The target is the anaerobic ribonucleoside-triphosphate reductase activating protein from Clostridium, possibly just one domain of it.

Target sequence: MNYAQIRKLDVTNGPNIRTTLFVSGCTHNCNGCFNKDQQNFNYGTPFTKETEDEFIKLTMNPMVKGVNILGGEPMQQIKDNTLLNLLRRIKKETKKPIWMWSGYTFEQIIDNPKRLELLKEVDVFNRWKI

Starting nanobody, numbered sequentially along the chain: EVQLLESGGGLVQPGGSLRLSCAASGRTFNIERTGWFRQAPGKGREFVATIRRSDGSTYYGDSVKGRFTISRDNSKNTAYLQMNSLRAEDTAVYYCAALLVLDDSPNGTILRLYWGQGTQVTVSS

Predicted complex (target, then binder):
């Protein structure tokens, strides 16, 4: 999994101050997409174990009230368990609420067992209308 | 805030039937869908069935289609799962879930998923 950006103290997505991960890669092919570079799965930086440890540390900041998963398409980060392991660790170690954005419909998520595993770890799901 | 309470689980022989209930309480007006999911020992959670509150439309997982029927009673804020022709592979903890629409705008829809505590279904000869 690659990521385009981490915002340590994000005030523009979701309620309160949140730590935001922008994953790279999307096959939705949205017309007028602002983040065309983020459509490329190889864009940005590899999400390593060191990246995961740093992300958890950022979320421990008392000002951070939650976690956002945005980017290209988070529900396409299912080729391995990198994202799933991060979400489980956030729940276990920080107990802070997780918001995720996706262009998929609810049906498209629940029909895929790996997407359903991700959804189970999410507190609030934000669906883009494209 | 929504609370979900499942009931109706138990032990049944292969070929038997059970009816599960999911009673919703709290802020139930925002529920857009109610559904059933199941988790067998050592496996991930699997989609079973869902029903849309607005039009009653239903959707089923392939492994249960034709054997299970989801329905609702809006006067009791309760969804039901009728399980017929039960098989050993249907053995699992069954979870009710409610999908709430928190906000719906031209730019996107904000959804929240609530889970029940689960009810055990065991199909054994």
């Amino acid at each position: 999994m690659n990521y385009a950006q981490i915002r340590k103290l994000d005030v523009t997505n979701g309620p309160n101050i949140r730590t935001t991960l922008f994953v790279s890669g999307c096959t939705h092919n949205c017309n007028g997409c602002f983040n065309k570079d983020q459509q490329n799965f190889n864009y940005g930086t590899p999400f390593t174990k060191e990246t995961e440890d740093e992300f958890i540390k950022l979320t421990m900041n008392p000002m951070v009230k939650g976690v956002n998963i945005l980017g290209g398409e988070p529900m396409q980060q299912i080729k391995d368990n990198t994202l799933l392991n991060l979400l489980r660790r956030i729940k276990k170690e920080t107990k802070k609420p997780i918001w995720m954005w996706s262009g998929y419909t609810f049906e498209q998520i629940i029909d895929n067992p790996k997407r359903l595993e991700l959804l189970k770890e999410v507190d609030v799901f934000n669906r883009w209308k494209i | 805030e929504v609370q979900l309470l499942e009931s109706g689980g138990g032990l049944v022989q292969p070929g038997g039937s059970l009816r599960l209930s999911c009673a919703a309480s709290g802020r139930t007006f925002n529920i857009e869908r109610t559904g059933w999911f199941r988790q067998a020992p050592g496996k991930g959670r699997e989609f079973v069935a869902t029903i849309r509150r607005s039009d009653g439309s239903t959707y089923y997982g392939d492994s249960v289609k034709g054997r299970f029927t989801i329905s609702r009673d809006n006067s009791k804020n309760t969804a039901y799962l009728q399980m017929n022709s039960l098989r050993a592979e249907d053995t699992a903890v069954y979870y009710c879930a409610a999908l709430l629409v928190l906000d719906d705008s031209p730019n996107g829809t904000i959804l929240r998923l609530y889970w029940g505590q689960g009810t055990q279904v065991t199909v054994s000869s």

Every structure and binding outcome here comes from computation, with nothing measured at the bench.

The first design is R112N, in the binder's CDR3, where the arginine only grazes target D123 and V124. Predicted affinity falls sharply. The mutant cannot be placed on the target with any confidence, so the arginine may matter in a way its light contact doesn't show.

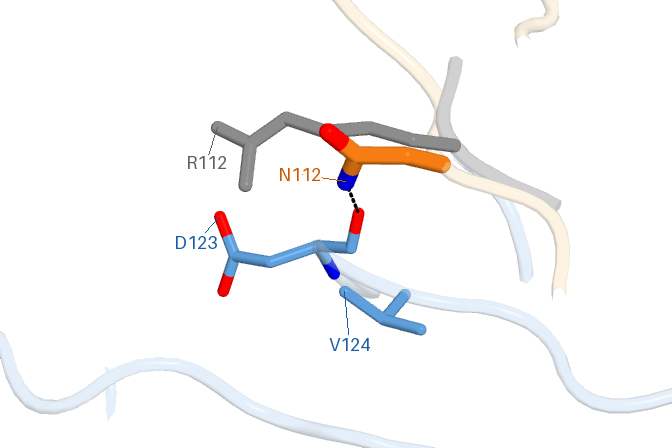
Binder R112N near target D123 and V124, with the old side chain gray, the new one orange and target residues blue. These views use one predicted model apiece and draw its polar contacts as dashes; the text follows the consensus of the predictions, so the two can differ.

In CDR2, R52Y replaces an arginine at the edge of contact with target E107. This design underperforms in silico. The tyrosine hydrogen-bonds to E107, but that may not make up for removing a positive charge near an acidic residue.

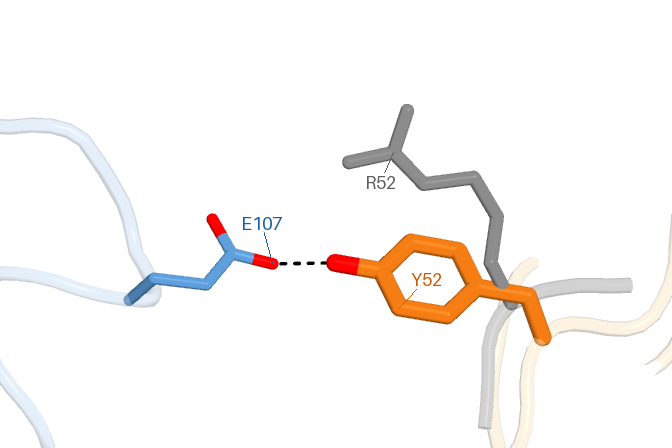
Binder R52Y beside target E107.

I110N/L111I changes neighbors in CDR3. Binder I110 rests against target N126, while L111 lies against target F125 and hydrogen-bonds to it backbone to backbone. Computed binding goes down a long way. There is no reliable pose to inspect, and neither mutation can be singled out.

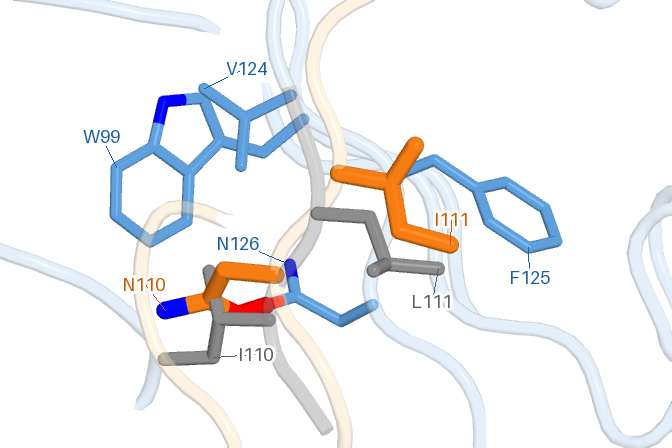
Binder I110N/L111I with target W99, V124, F125 and N126.

I110R changes only the isoleucine that touches target N126. Predicted affinity is higher, and this becomes the baseline. The arginine lies along target W99 and V124 and hydrogen-bonds to N126, while binder L102 gains contact with V124. A long, greasy stem with a polar tip probably suits this mixed surface.

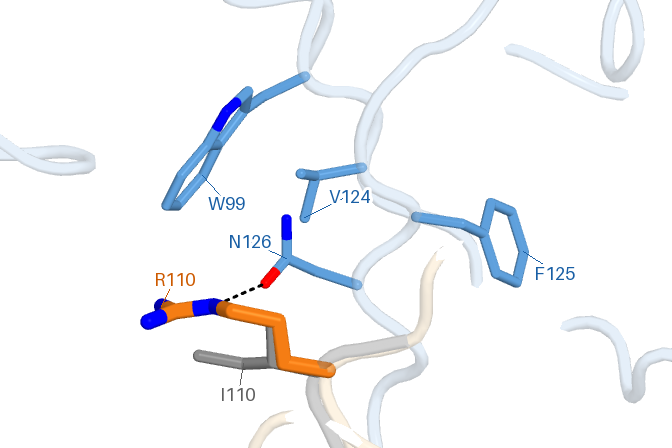
Binder I110R with target W99, V124, F125 and N126.

Next door, T109Y replaces a threonine whose backbone pairs with that of target R127. Predicted affinity is much lower. The backbone bond survives and the ring adds contact with target R127 and K129, so the contacts don't explain the loss.

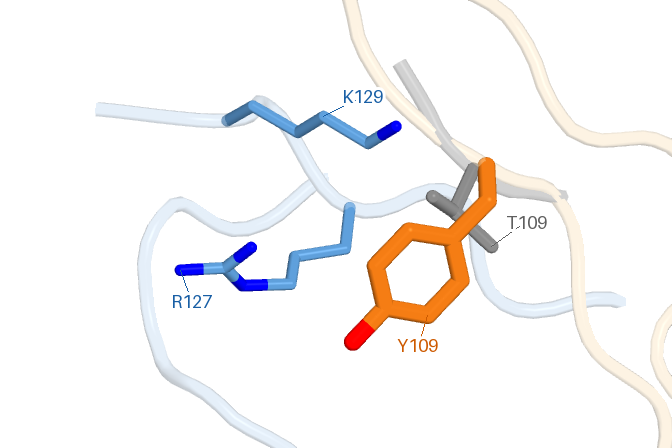
Binder T109Y with target R127 and K129.

R112L swaps the arginine skimming target D123 for a hydrophobic residue. It underperforms badly in silico. Leucine just brushes D123 and V124, while binder L102 loses target V124 and binder L113 loses target F106. Since asparagine also fares poorly, the arginine may support the loop's shape or supply useful charge near D123.

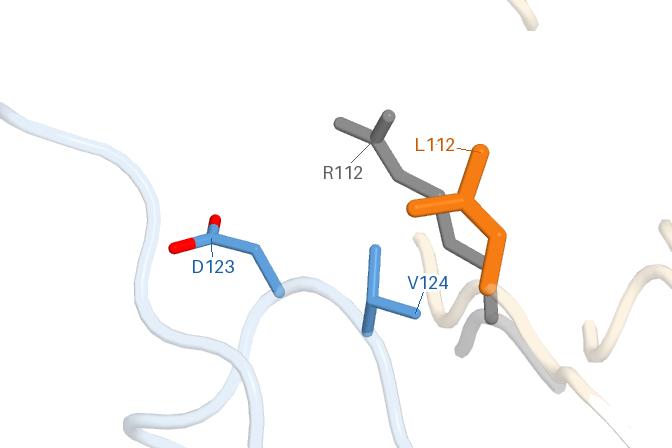
Binder R112L near target D123 and V124.

T109I/R110Y alters both the threonine paired with target R127 and the arginine spanning target W99, V124 and N126. Computed binding goes down. I109 keeps the backbone bond and touches target K129. Y110 retains W99 and the hydrogen bond to N126 but gives up V124, and binder R45 loses target L116. Either mutation could be responsible.

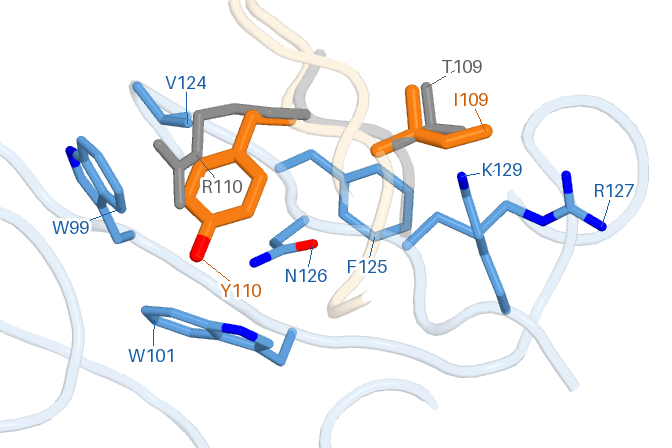
Binder T109I/R110Y with target W99, V124, N126, R127 and K129.

R33K/L111T combines CDR1 and CDR3 mutations. Binder R33 touches target F106 and forms a salt bridge with E107, and binder L111 meets target F125 through both side chain and backbone. The pair outperforms the baseline in silico and replaces it. K33 keeps the arginine's contacts, though binder R45 loses target L116. T111 keeps the backbone pairing and trades hydrophobic contact for another hydrogen bond to the F125 backbone. That could secure the loop against the target strand, but this design cannot separate the two mutations.

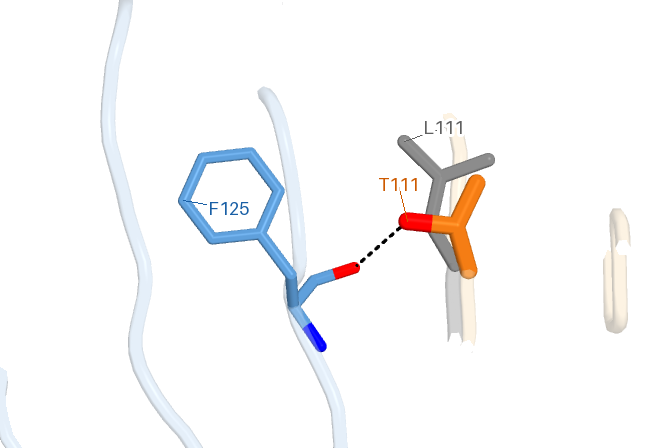
Binder L111T beside target F125.

G108L puts a side chain on a CDR3 glycine that hardly reaches target R127, W128 and K129. Predicted affinity rises, and the mutation joins the baseline. Leucine settles against target N126, R127 and W128. Binder N107 gains a backbone hydrogen bond with target K129, and binder R110 sits more closely against N126. Filling this space and making the loop less flexible probably both help.

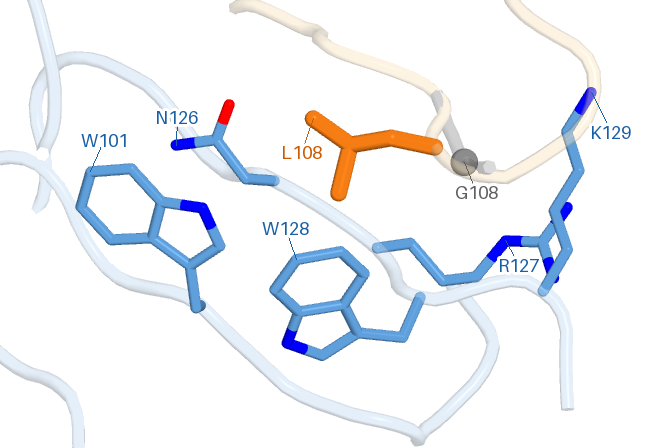
Binder G108L with target W101, N126, R127, W128 and K129.

R110L replaces the arginine that covers target W99, V124 and N126 and hydrogen-bonds to N126. Predicted affinity is lower. Leucine still touches W99 and N126, but the hydrogen bond goes, and both this residue and binder L102 lose V124. As the original isoleucine also suggests, a short hydrophobic side chain seems to do only part of arginine's job.

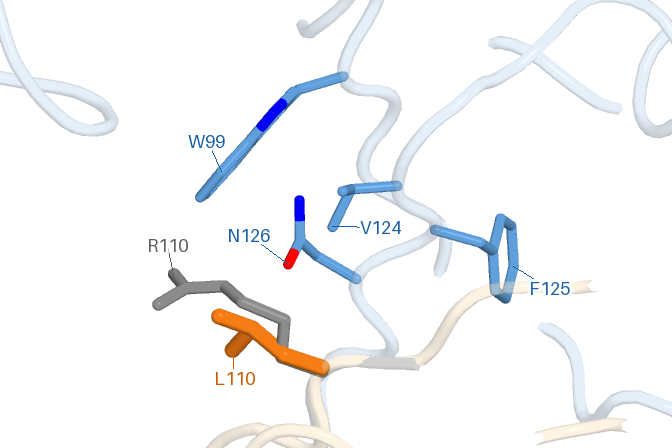
Binder R110L with target W99, V124, F125 and N126.

T111D puts an acid in place of the threonine bonded to the backbone of target F125. Computed binding goes down. Aspartate keeps the backbone pairing and forms a salt bridge with target R127, which binder T109 now also leans against. Threonine's extra hydrogen bond is gone, though, and the salt bridge may not repay the cost of pulling a carboxylate out of water.

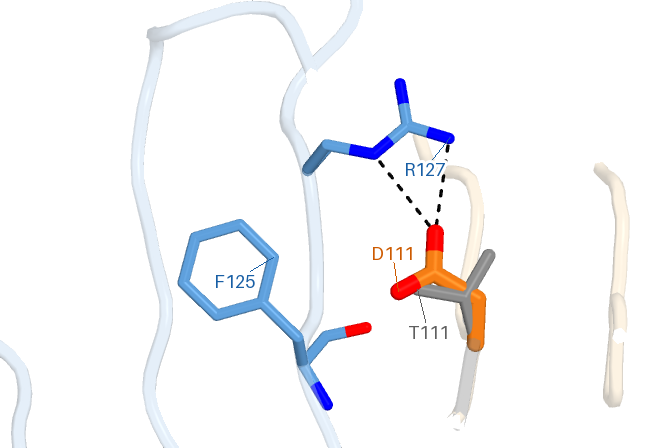
Binder T111D with target F125 and R127.

K33R/T111D combines that replacement of the F125-bonded threonine with a reversion of the lysine facing target F106 and E107. Predicted affinity falls far below the baseline. D111 behaves as before and R33 matches the lysine's contacts, but binder L113 loses F106. The drop is larger than for T111D alone, which suggests lysine suits position 33 better than arginine, at least in this background.

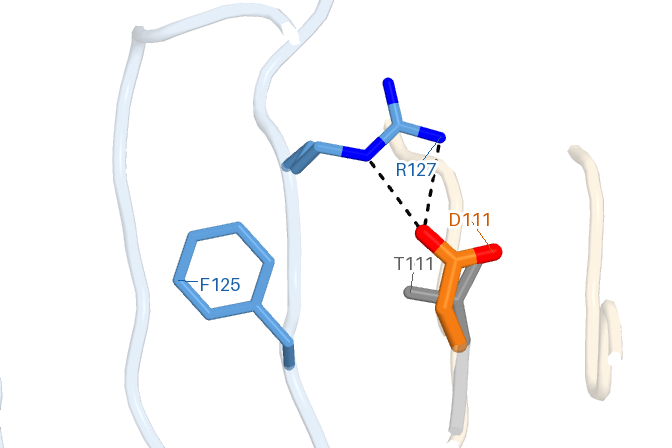
Binder T111D, from the double mutant, with target F125 and R127.

In Y59F/S105M, the CDR2 tyrosine lies against target E107 and D111 and hydrogen-bonds to D111, while the CDR3 serine has a backbone hydrogen bond to target K129. Computed binding is about the same, so the baseline stays. F59 keeps the ring contacts without the hydrogen bond, and M105 keeps the backbone bond. Unless the effects cancel, neither hydroxyl seems to contribute much.

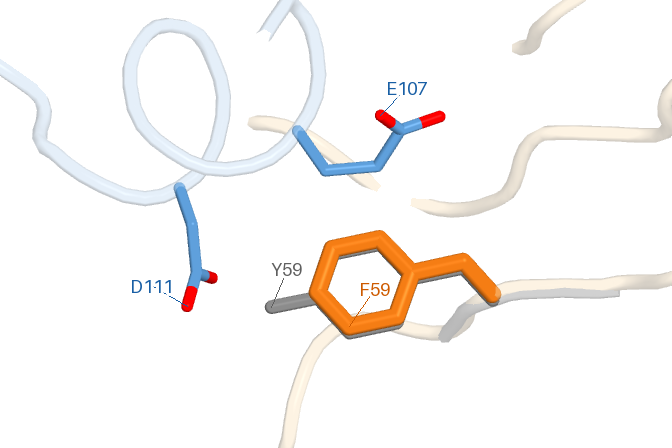
Binder Y59F with target E107 and D111.

T111Y puts a large ring where threonine hydrogen-bonds to the backbone of target F125. Predicted affinity holds roughly level, and threonine stays. Tyrosine preserves the backbone pairing and rests against F125, while binder K33 loses target F106. The ring contact may compensate for the lost side-chain hydrogen bond.

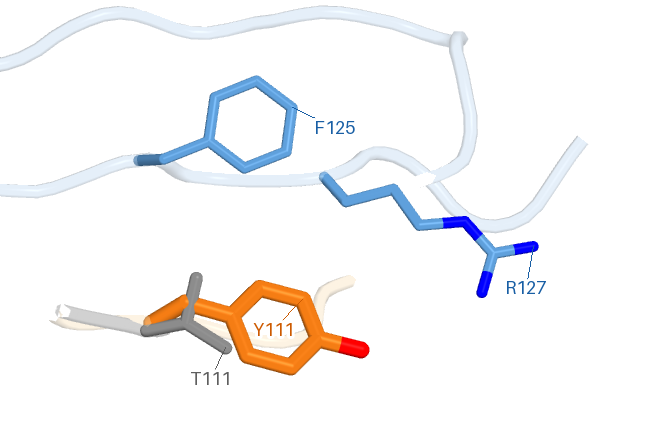
Binder T111Y with target F125 and R127.

L108M/T109S changes the leucine against target N126, R127 and W128 and the threonine paired with R127. It performs much like the baseline in silico and is not carried forward. M108 retains only N126, and S109 keeps the backbone bond. The full spread of leucine's contacts is apparently not essential.

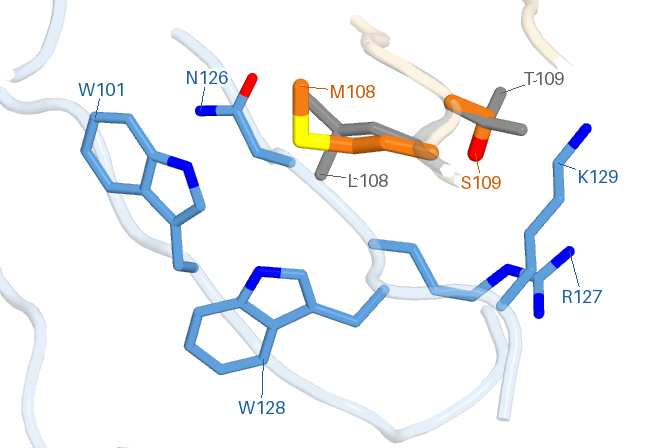
Binder L108M/T109S with target W101, N126, R127, W128 and K129.

K33V removes the lysine that touches target F106 and forms a salt bridge with E107. Predicted affinity is essentially unchanged, so lysine stays. Valine keeps F106, and binder R52 takes over the salt bridge to E107, which may explain the tolerance. Binder Y59 also loses its contact with target D111.

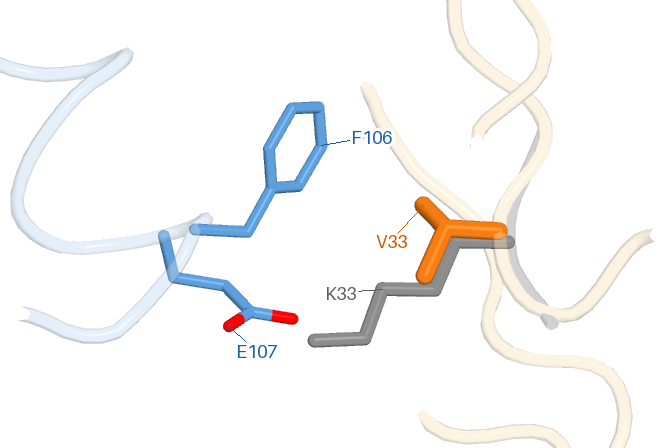
Binder K33V with target F106 and E107.

The best design overall is R33K/G108L/I110R/L111T, with a confidently modelled interface and far higher predicted affinity than the starting nanobody.

Final sequence: EVQLLESGGGLVQPGGSLRLSCAASGRTFNIEKTGWFRQAPGKGREFVATIRRSDGSTYYGDSVKGRFTISRDNSKNTAYLQMNSLRAEDTAVYYCAALLVLDDSPNLTRTRLYWGQGTQVTVSS

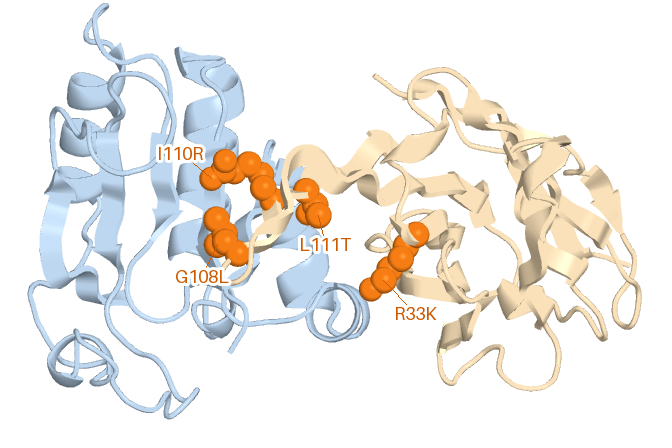
The final complex, with the target pale blue, the binder pale orange and side chains that differ from the start as orange spheres.

The predictions favor a CDR3 that runs alongside the target from F125 to K129, with binder positions 107, 109 and 111 pairing backbone to backbone. Along that stretch, they favor a hydrophobic side chain over glycine at 108, a small residue such as threonine at 109, arginine at 110 for its reach and hydrogen bonding, and a neutral threonine or tyrosine at 111. Arginine is also preferred at 112, despite its slight contact.

On the target's helices, binder position 33 covers F106 and works with lysine or valine, with either K33 or R52 supplying a positive partner for target E107. An aromatic ring at binder 59 seems to serve with or without its hydroxyl. Binder F37, F47, L99 and L113 cover the hydrophobic patch of target F106, I110, L116 and L119, and binder D104 pairs with target K129, though none of these was varied.

The models argue against tyrosine at binder 52 or 109, short hydrophobic residues at 110, aspartate at 111, and asparagine or leucine at 112. Several of those add a contact and still lower predicted affinity, so judge a new interaction together with what it displaces.